Mutational analysis of a minibinder against a DUF7053 domain-containing protein

The target was the DUF7053 domain-containing protein from Botryobasidium botryosum FD-172 SS1.

Target sequence: MSTATIVSSKIINAPIADVISILHDPPRMAHLNPLVVSVVQSAEDPQLYTITDKMKLGGVVPMPSFSYTARFAPVEDGVDSEVEAMGLLKSHNQWRARAIGESQCEVTETAFVDVSKFFKPFVMRTTKQAHADLLETMAKELEKPKETRSG

Starting binder sequence: SPDDFDYDLDNADDVIEMINNALKEAGRKPLSKKQKEAVEHVVAEIGAKNEQLLFHAILRILS

Co-folded model of the target and the binder:
């Protein structure tokens, strides 16, 4: 049973259709995390993905790769996902976009996290930061000029 | 933290204890000797200064 909720939001200066195009594209969503090196869709269940990331400690020492599963269920104004890692972490995540102008929207993620009591404060802080970073990366990608600074 | 965080993330023994308690709760074996050595290394390199990076490194040690 989930014992924690994390809410993260950001105003993104882009049309809502651009945000929805990412939210409805699990590989694009997963690659918002720059450590991701592969996203593999299950042949048996097209909503299910295995996501693998890699990191190097201090930029040079390779660490073992880390894989987790995510199931994505699109909705009209967002996406729901179920994430599971190593039997130690589960989360249900609800992503929603709301237009607040022609080229401006609010993107909110609500995460319901099921984690060990021993990890909980640690995970809550690190997960909140990771979700804030995902939103920032989404904003940077979508707020670029469309291949030009036509401005 | 006022939210019940008992472990010093700059102390490798504390981080090892935190992980082993979580593994025990999940019905899993405690860290191996090699995994403990890896935890000691990442705590020394990262510690509490970058909790996100430390957590991601721990996940890889456990995978």
């Amino acid at each position: 049973m989930s014992t924690a909720t994390i809410v993260s939001s950001k105003i993104i200066n882009a049309p809502i259709a651009d945000v929805i195009s990412i939210l409805h594209d699990p590989p694009r969503m997963a690659h918002l995390n720059p450590l991701v090196v592969s996203v593999v869709q299950s042949a048996e269940d097209p909503q299910l993905y295995t996501i693998t990331d890699k990191m190097k400690l201090g930029g040079v020492v390779p660490m073992p790769s880390f894989s987790y599963t995510a199931r994505f269920a699109p909705v009209e104004d967002g996406v729901d996902s179920e994430v599971e890692a190593m039997g130690l972490l589960k989360s249900h995540n609800q992503w929603r976009a709301r237009a607040i102008g022609e080229s401006q929207c609010e993107v909110t993620e609500t995460a319901f996290v099921d984690v060990s009591k021993f990890f909980k404060p640690f995970v809550m802080r690190t997960t909140k930061q990771a979700h804030a970073d995902l939103l920032e990366t989404m904003a940077k990608e979508l707020e670029k000029p469309k291949e030009t600074r036509s401005g | 933290s006022p939210d019940d965080f008992d472990y010093d993330l700059d102390n490798a023994d504390d981080v090892i204890e935190m992980i082993n308690n979580a593994l025990k709760e999940a019905g899993r074996k405690p860290l191996s000797k090699k995994q403990k050595e890896a935890v000691e290394h990442v705590v020394a390199e990262i510690g509490a200064k970058n909790e996100q990076l430390l957590f991601h490194a721990i996940l890889r040690i456990l995978s």

All structures were predicted, and every binding outcome was computed from their interfaces rather than measured.

(1) Mutating the binder from M to I at position 18 and from R to K at position 60 reduced predicted binding. In the starting design, M18 in helix 1 lay against target F119 and F122, while R60 in helix 3 formed a salt bridge with target D53 and touched target M55, M63, P64 and F66. The variant could not be placed reliably on the target, so neither mutation could be singled out. The starting design was retained.

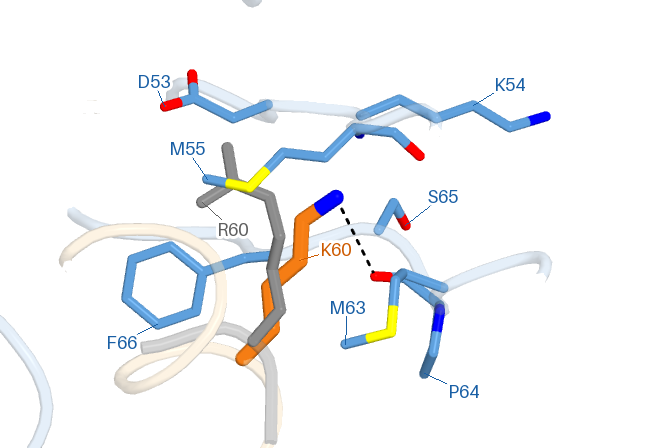
R to K at binder position 60 (old side chain gray, new one orange), with target residues including D53, M55 and F66 in blue. Each close-up shows one of several predicted models, with close polar atoms joined by dashes; the discussion ignores those that don't recur across predictions.

(2) E to Y at position 25, combined with L to E at position 62, gave a large predicted loss and was discarded. Binder E25 in helix 1 had hydrogen-bonded to target S116 and rested on target F118, and L62 in helix 3 had touched target M86. No dependable bound structure emerged. A bulky ring replacing the glutamate, or a new charge beside the nonpolar methionine, may have been responsible.

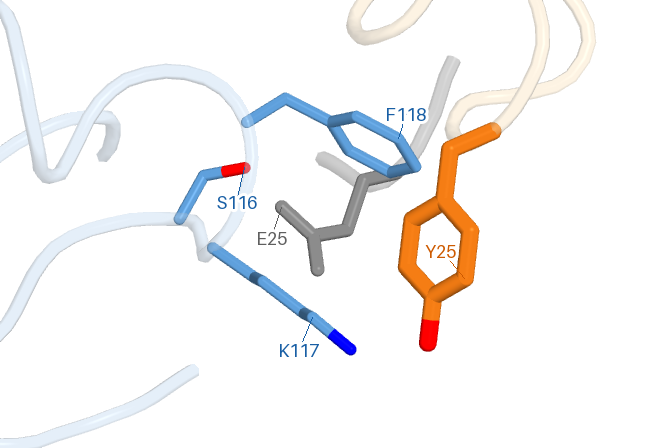
E to Y at binder position 25, with target S116, K117 and F118.

(3) With L to M at position 59, predicted binding was essentially unchanged. This helix 3 residue met target F66 and M86 both before and after, as might be expected for an exchange between hydrophobic side chains of similar size. The starting sequence remained the best design so far.

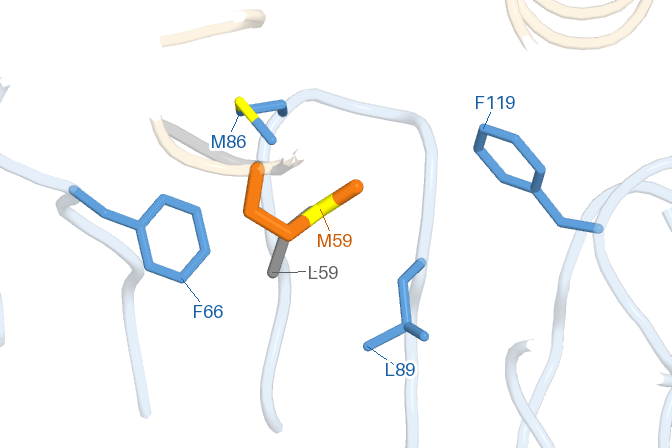
L to M at binder position 59, beside target F66, M86, L89 and F119.

(4) A variant carrying Q to R at position 52 scored level with the starting design and was not kept. The arginine, in helix 3, preserved the glutamine's contact with target A130 and added a salt bridge to target D133. Such ion pairs often contribute little, because both charges must give up favorable interactions with water, which may explain the result.

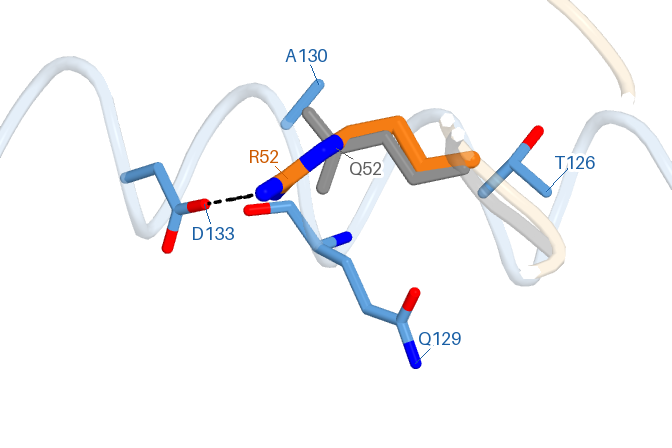
Q to R at binder position 52, with target T126, Q129, A130 and D133.

(5) Pairing L to E at position 54 with L to M at position 59 produced no clear predicted gain or loss, and the pair was dropped. Both helix 3 residues kept their target partners: F122 for position 54, and F66 and M86 for position 59. The methylene groups of glutamate may have supplied enough of the nonpolar contact previously made by leucine.

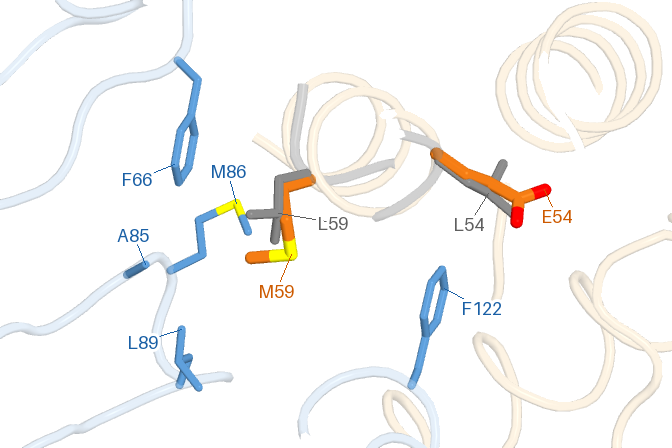
L to E at binder position 54 and L to M at position 59, with target F66, M86 and F122.

(6) V to L at position 42 and E to Q at position 51 together left predicted binding about the same, and neither was adopted. Position 42, in helix 2, switched from target L57 to target M63. In helix 3, the salt bridge from E51 to target R125 became a hydrogen bond, and Q51 also touched target F122. Several other contacts shifted as well. The charge at position 51 thus appeared dispensable here, where a polar link survived.

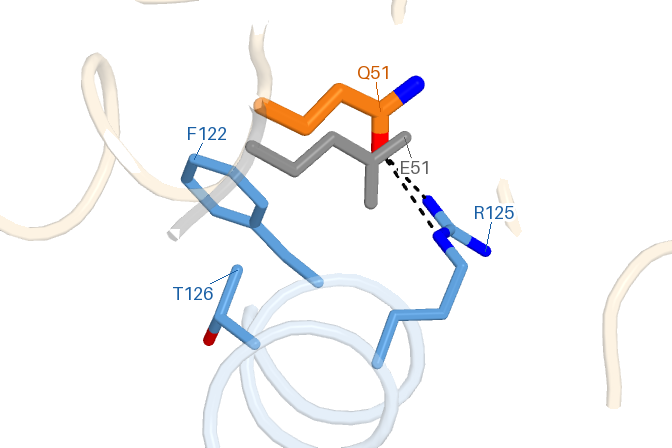
E to Q at binder position 51, near target F122, R125 and T126.

(7) The modelled interface deteriorated with E to L at both positions 45 and 51, and the variant was rejected. Binder E45 in helix 2 had leaned on target L57, and E51 had paired with target R125. Leucine offers arginine neither a charge nor a side-chain hydrogen bond, which may have mattered. However, the new binding arrangement was too uncertain to interpret, and position 45 could also have contributed.

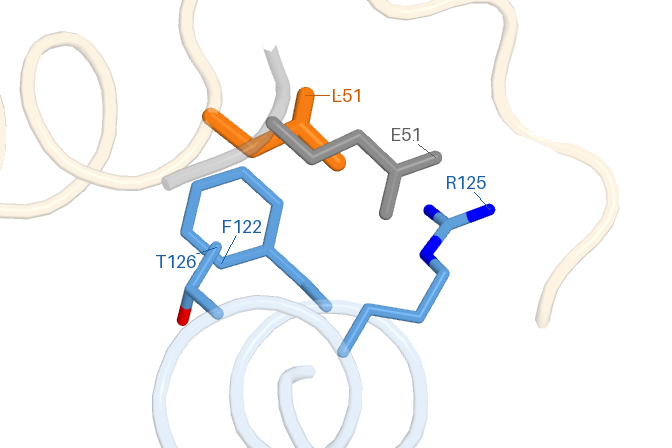
E to L at binder position 51, with target F122, R125 and T126.

(8) After N to Q at position 21 and L to I at position 62, the design scored about as before. The longer amide in helix 1 still lay against target F118. Binder I62 kept target M86 and also reached target L88 and F119, while R60 lost target M63. The wider hydrophobic contact brought no net advantage, and the starting design stayed in place.

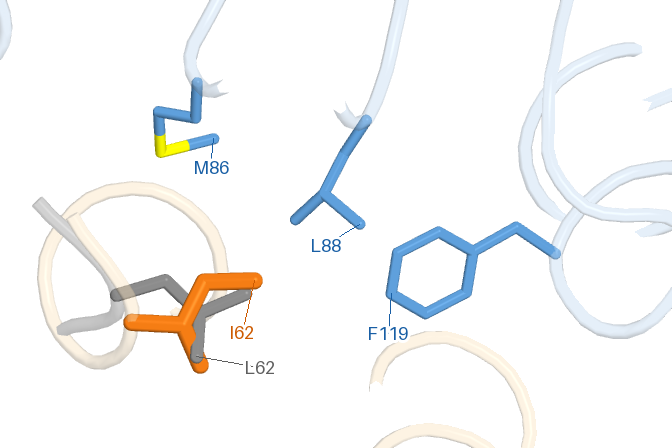
L to I at binder position 62, among target M86, L88 and F119.

(9) L to W at position 54 was neutral for predicted binding and was not retained. Tryptophan met target F122, as leucine had. Binder F5 gained target F118 and E51 gained target F122, but M18 and I58 lost F122, and V42 lost target L57. The larger ring seemed to redistribute the packing without improving it.

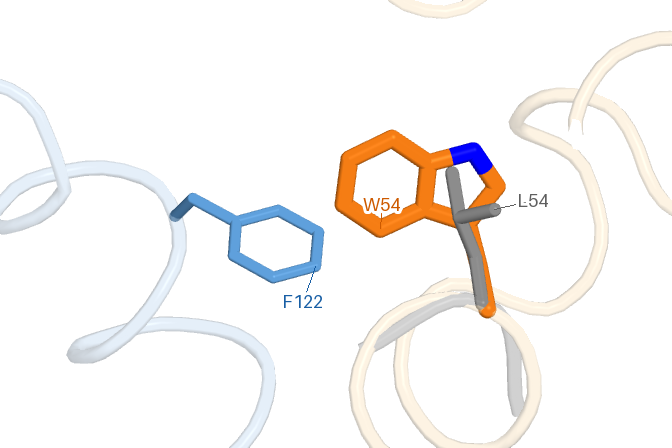
L to W at binder position 54, next to target F122.

(10) The variant with N to V at position 21 and L to Y at position 23 scored below the starting design and was set aside. In helix 1, N21 had contacted target F118, whereas L23 had only grazed target L88. Tyrosine may have been too bulky for its site, but no trustworthy complex was obtained to support that explanation.

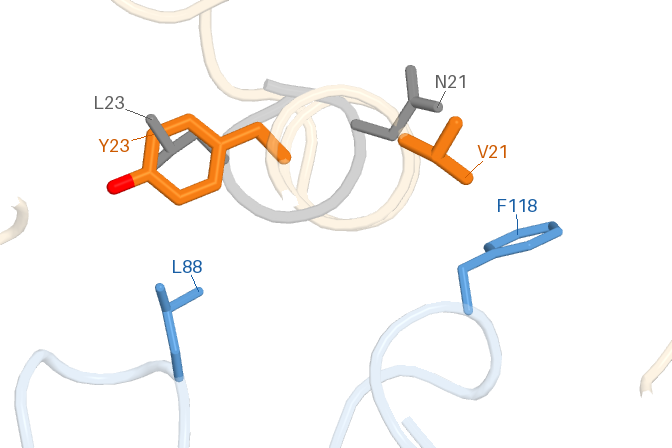
N to V at binder position 21 and L to Y at position 23, with target L88 and F118.

(11) R to A at position 60 improved predicted binding, making this the best design so far. Alanine gave up the salt bridge to target D53 and retained only target M63 among the arginine's partners. Elsewhere, binder F5 gained target K117 and F118, and E51 gained target F122, while F55 lost target T126 and L62 lost target M86. A long, charged side chain may have fitted this largely hydrophobic patch poorly, so that shortening it let the binder settle differently.

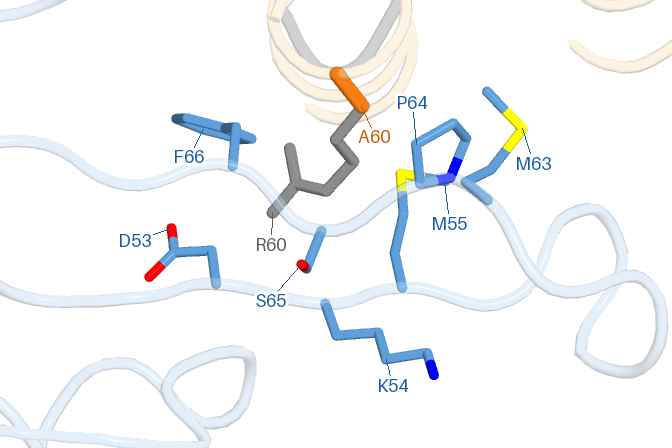
R to A at binder position 60, with target D53, M55, M63, P64 and F66.

(12) Adding N to H at position 21 and E to P at position 51 to the A60 design caused a predicted loss, so both were dropped. Binder H21 still touched target F118, but P51 lacked the salt bridge to target R125 and only brushed target F122, R125 and T126. Neighboring binder Q52 also lost T126. Proline cannot replace glutamate's polar interaction and restricts the backbone, making it a plausible cause, although it was not tested alone.

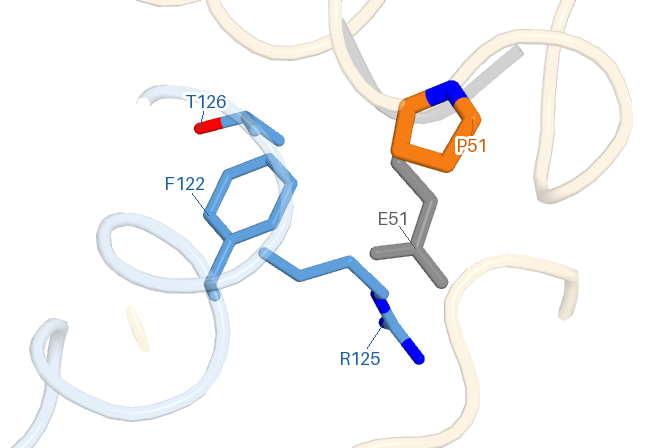
E to P at binder position 51, beside target F122, R125 and T126.

(13) With L to E at position 53 and L to M at position 59, the modelled interface improved, and both mutations were carried forward with A60. Binder L53 in helix 3 had touched target M55. Glutamate kept that contact, reached target L57 and hydrogen-bonded to the backbone of target G58. Binder M59 retained target F66 and M86, while Q52 gained a hydrogen bond to the backbone of target T126. Since M59 had been neutral earlier, E53 was the likelier contributor, perhaps by combining a nonpolar stem with a hydrogen-bonding tip. Neither was isolated in this background.

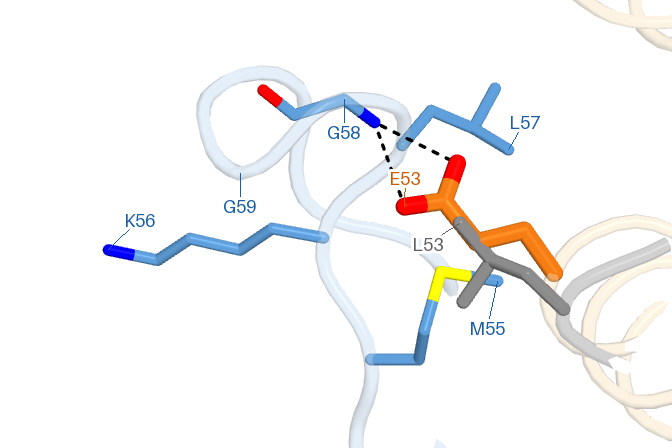
L to E at binder position 53, along target M55, K56, L57, G58 and G59.

(14) M to V at position 18 plus A to L at position 22 reduced predicted binding relative to the best design so far, which was retained. Binder V18 touched target F118 in place of F119 and F122. Nearby in helix 1, L22 kept alanine's contact with target F119 and added target L88, but I19 lost F119 and L23 lost L88. Valine may have lacked methionine's reach, or leucine may have displaced its neighbors.

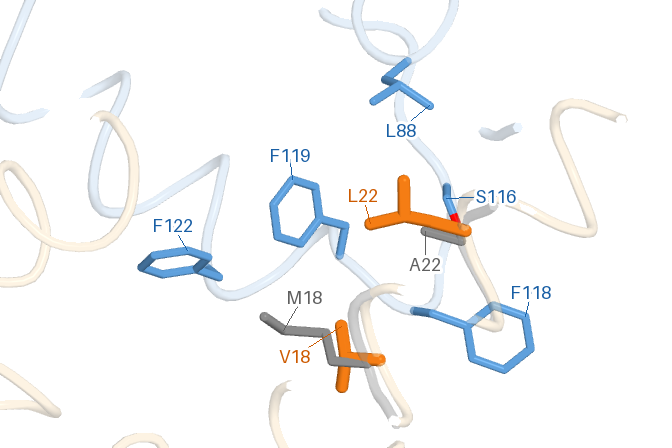
M to V at binder position 18 and A to L at position 22, with target L88, F118, F119 and F122.

(15) Q to R at position 52 together with L to K at position 54 scored below the best design so far and was rejected. Binder R52 again paired with target D133, but lacked the hydrogen bond that Q52 now made to the backbone of target T126. Unlike leucine, K54 scarcely reached target F122. Either loss could have mattered; the glutamate and tryptophan tolerated earlier at position 54 had both stayed against that ring.

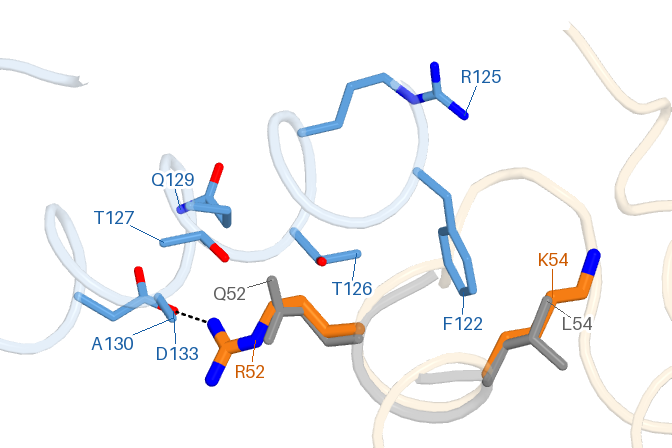
Q to R at binder position 52 and L to K at position 54, with target F122, R125, T126 and D133.

(16) When M to W at position 18 was combined with Q to V at position 52, the modelled interface deteriorated sharply, and the variant was discarded. Binder W18 kept target F119 and F122 and added both packing and a backbone hydrogen bond with target F118. However, V52 lost target Q129 and the hydrogen bond to target T126, while I19 lost F119 and F55 lost T126. Crowding by tryptophan or removal of the glutamine amide may have outweighed the new contacts.

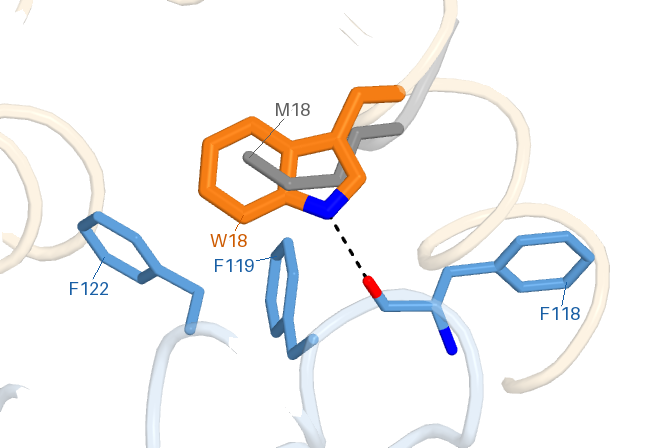
M to W at binder position 18, beside target F118, F119 and F122.

(17) N to V at position 21 with L to I at position 23 made little difference to predicted binding and was not adopted. The two residues kept their respective target partners, F118 and L88. Binder A60 gained target M63, while I19 lost target F119 and F55 lost target V123. Tolerance of V21 here pointed toward tyrosine as the difficulty in variant 10, though the backgrounds differed.

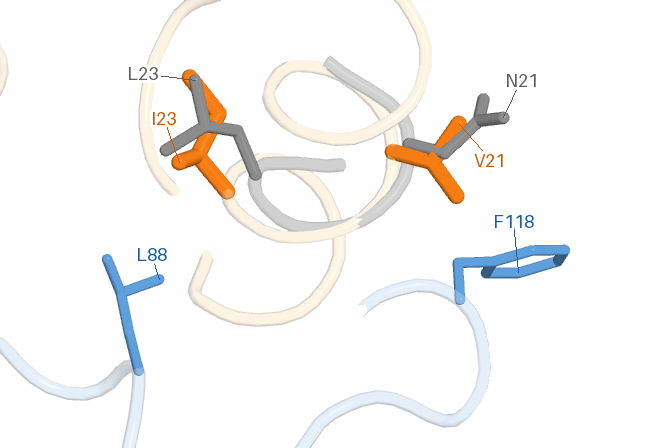
N to V at binder position 21 and L to I at position 23, with target L88 and F118.

(18) N to D at position 11 with L to I at position 23 yielded a predicted gain, and both were kept. Position 11, in a loop, made no persistent target contact with either side chain. Binder I23 met target L88 as leucine had, and R28 lost its hydrogen bond to the backbone of target M86. These contacts did not explain the gain. Comparison with variant 17 suggested an indirect role for D11, but those designs also differed at position 21.

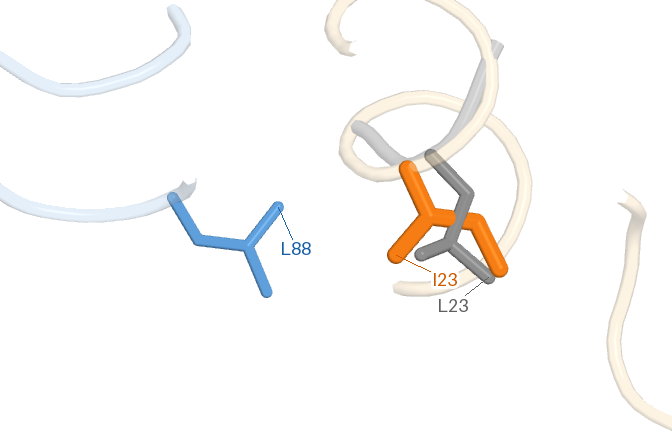
L to I at binder position 23, next to target L88.

Variant 18 was the best design overall and scored far above the start in predicted binding. It carried N to D at position 11, L to I at position 23, L to E at position 53, L to M at position 59 and R to A at position 60.

Final binder sequence: SPDDFDYDLDDADDVIEMINNAIKEAGRKPLSKKQKEAVEHVVAEIGAKNEQELFHAIMAILS

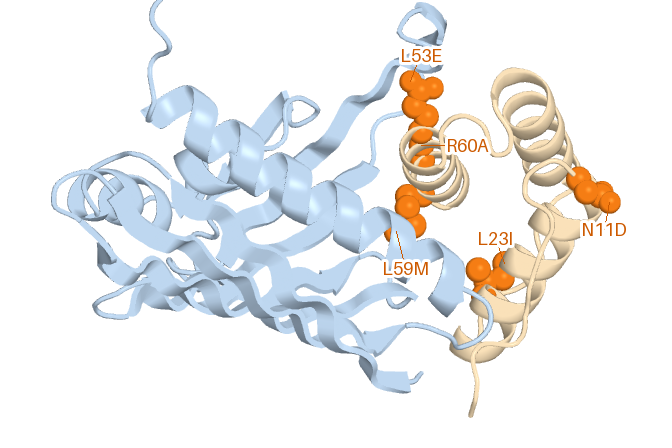
The final complex, with the target pale blue, the binder pale orange and side chains that differ from the start as orange spheres.

Overall, the predictions favored hydrophobic coverage of the target's aromatic and aliphatic surface. Binder L9, M18, A22, L54, F55 and I58 covered target F119 and F122, with F5 and N21 on target F118 and I23 on target L88. Binder V42, E45 and I46 met target L57, and position 59 accepted leucine or methionine against target F66 and M86. Binder H56 touched target L35, M55 and F66 and hydrogen-bonded to target D53. Several of these residues, including F55 and H56, were never mutated, so their importance was inferred from contacts alone.

Around this surface, the predictions favored a small residue at binder position 60, glutamate or glutamine at 51 facing target R125, and side chains able to hydrogen-bond to the target backbone at 52 (glutamine) and 53 (glutamate). They disfavored variants that replaced M18, put leucine or proline at 51, lysine at 54 or tyrosine at 23, or combined tyrosine at 25 with glutamate at 62, although all of these observations came from paired mutations. Salt bridges from arginine to target D53 or D133 offered no predicted advantage, and neither did the variants that introduced tryptophan.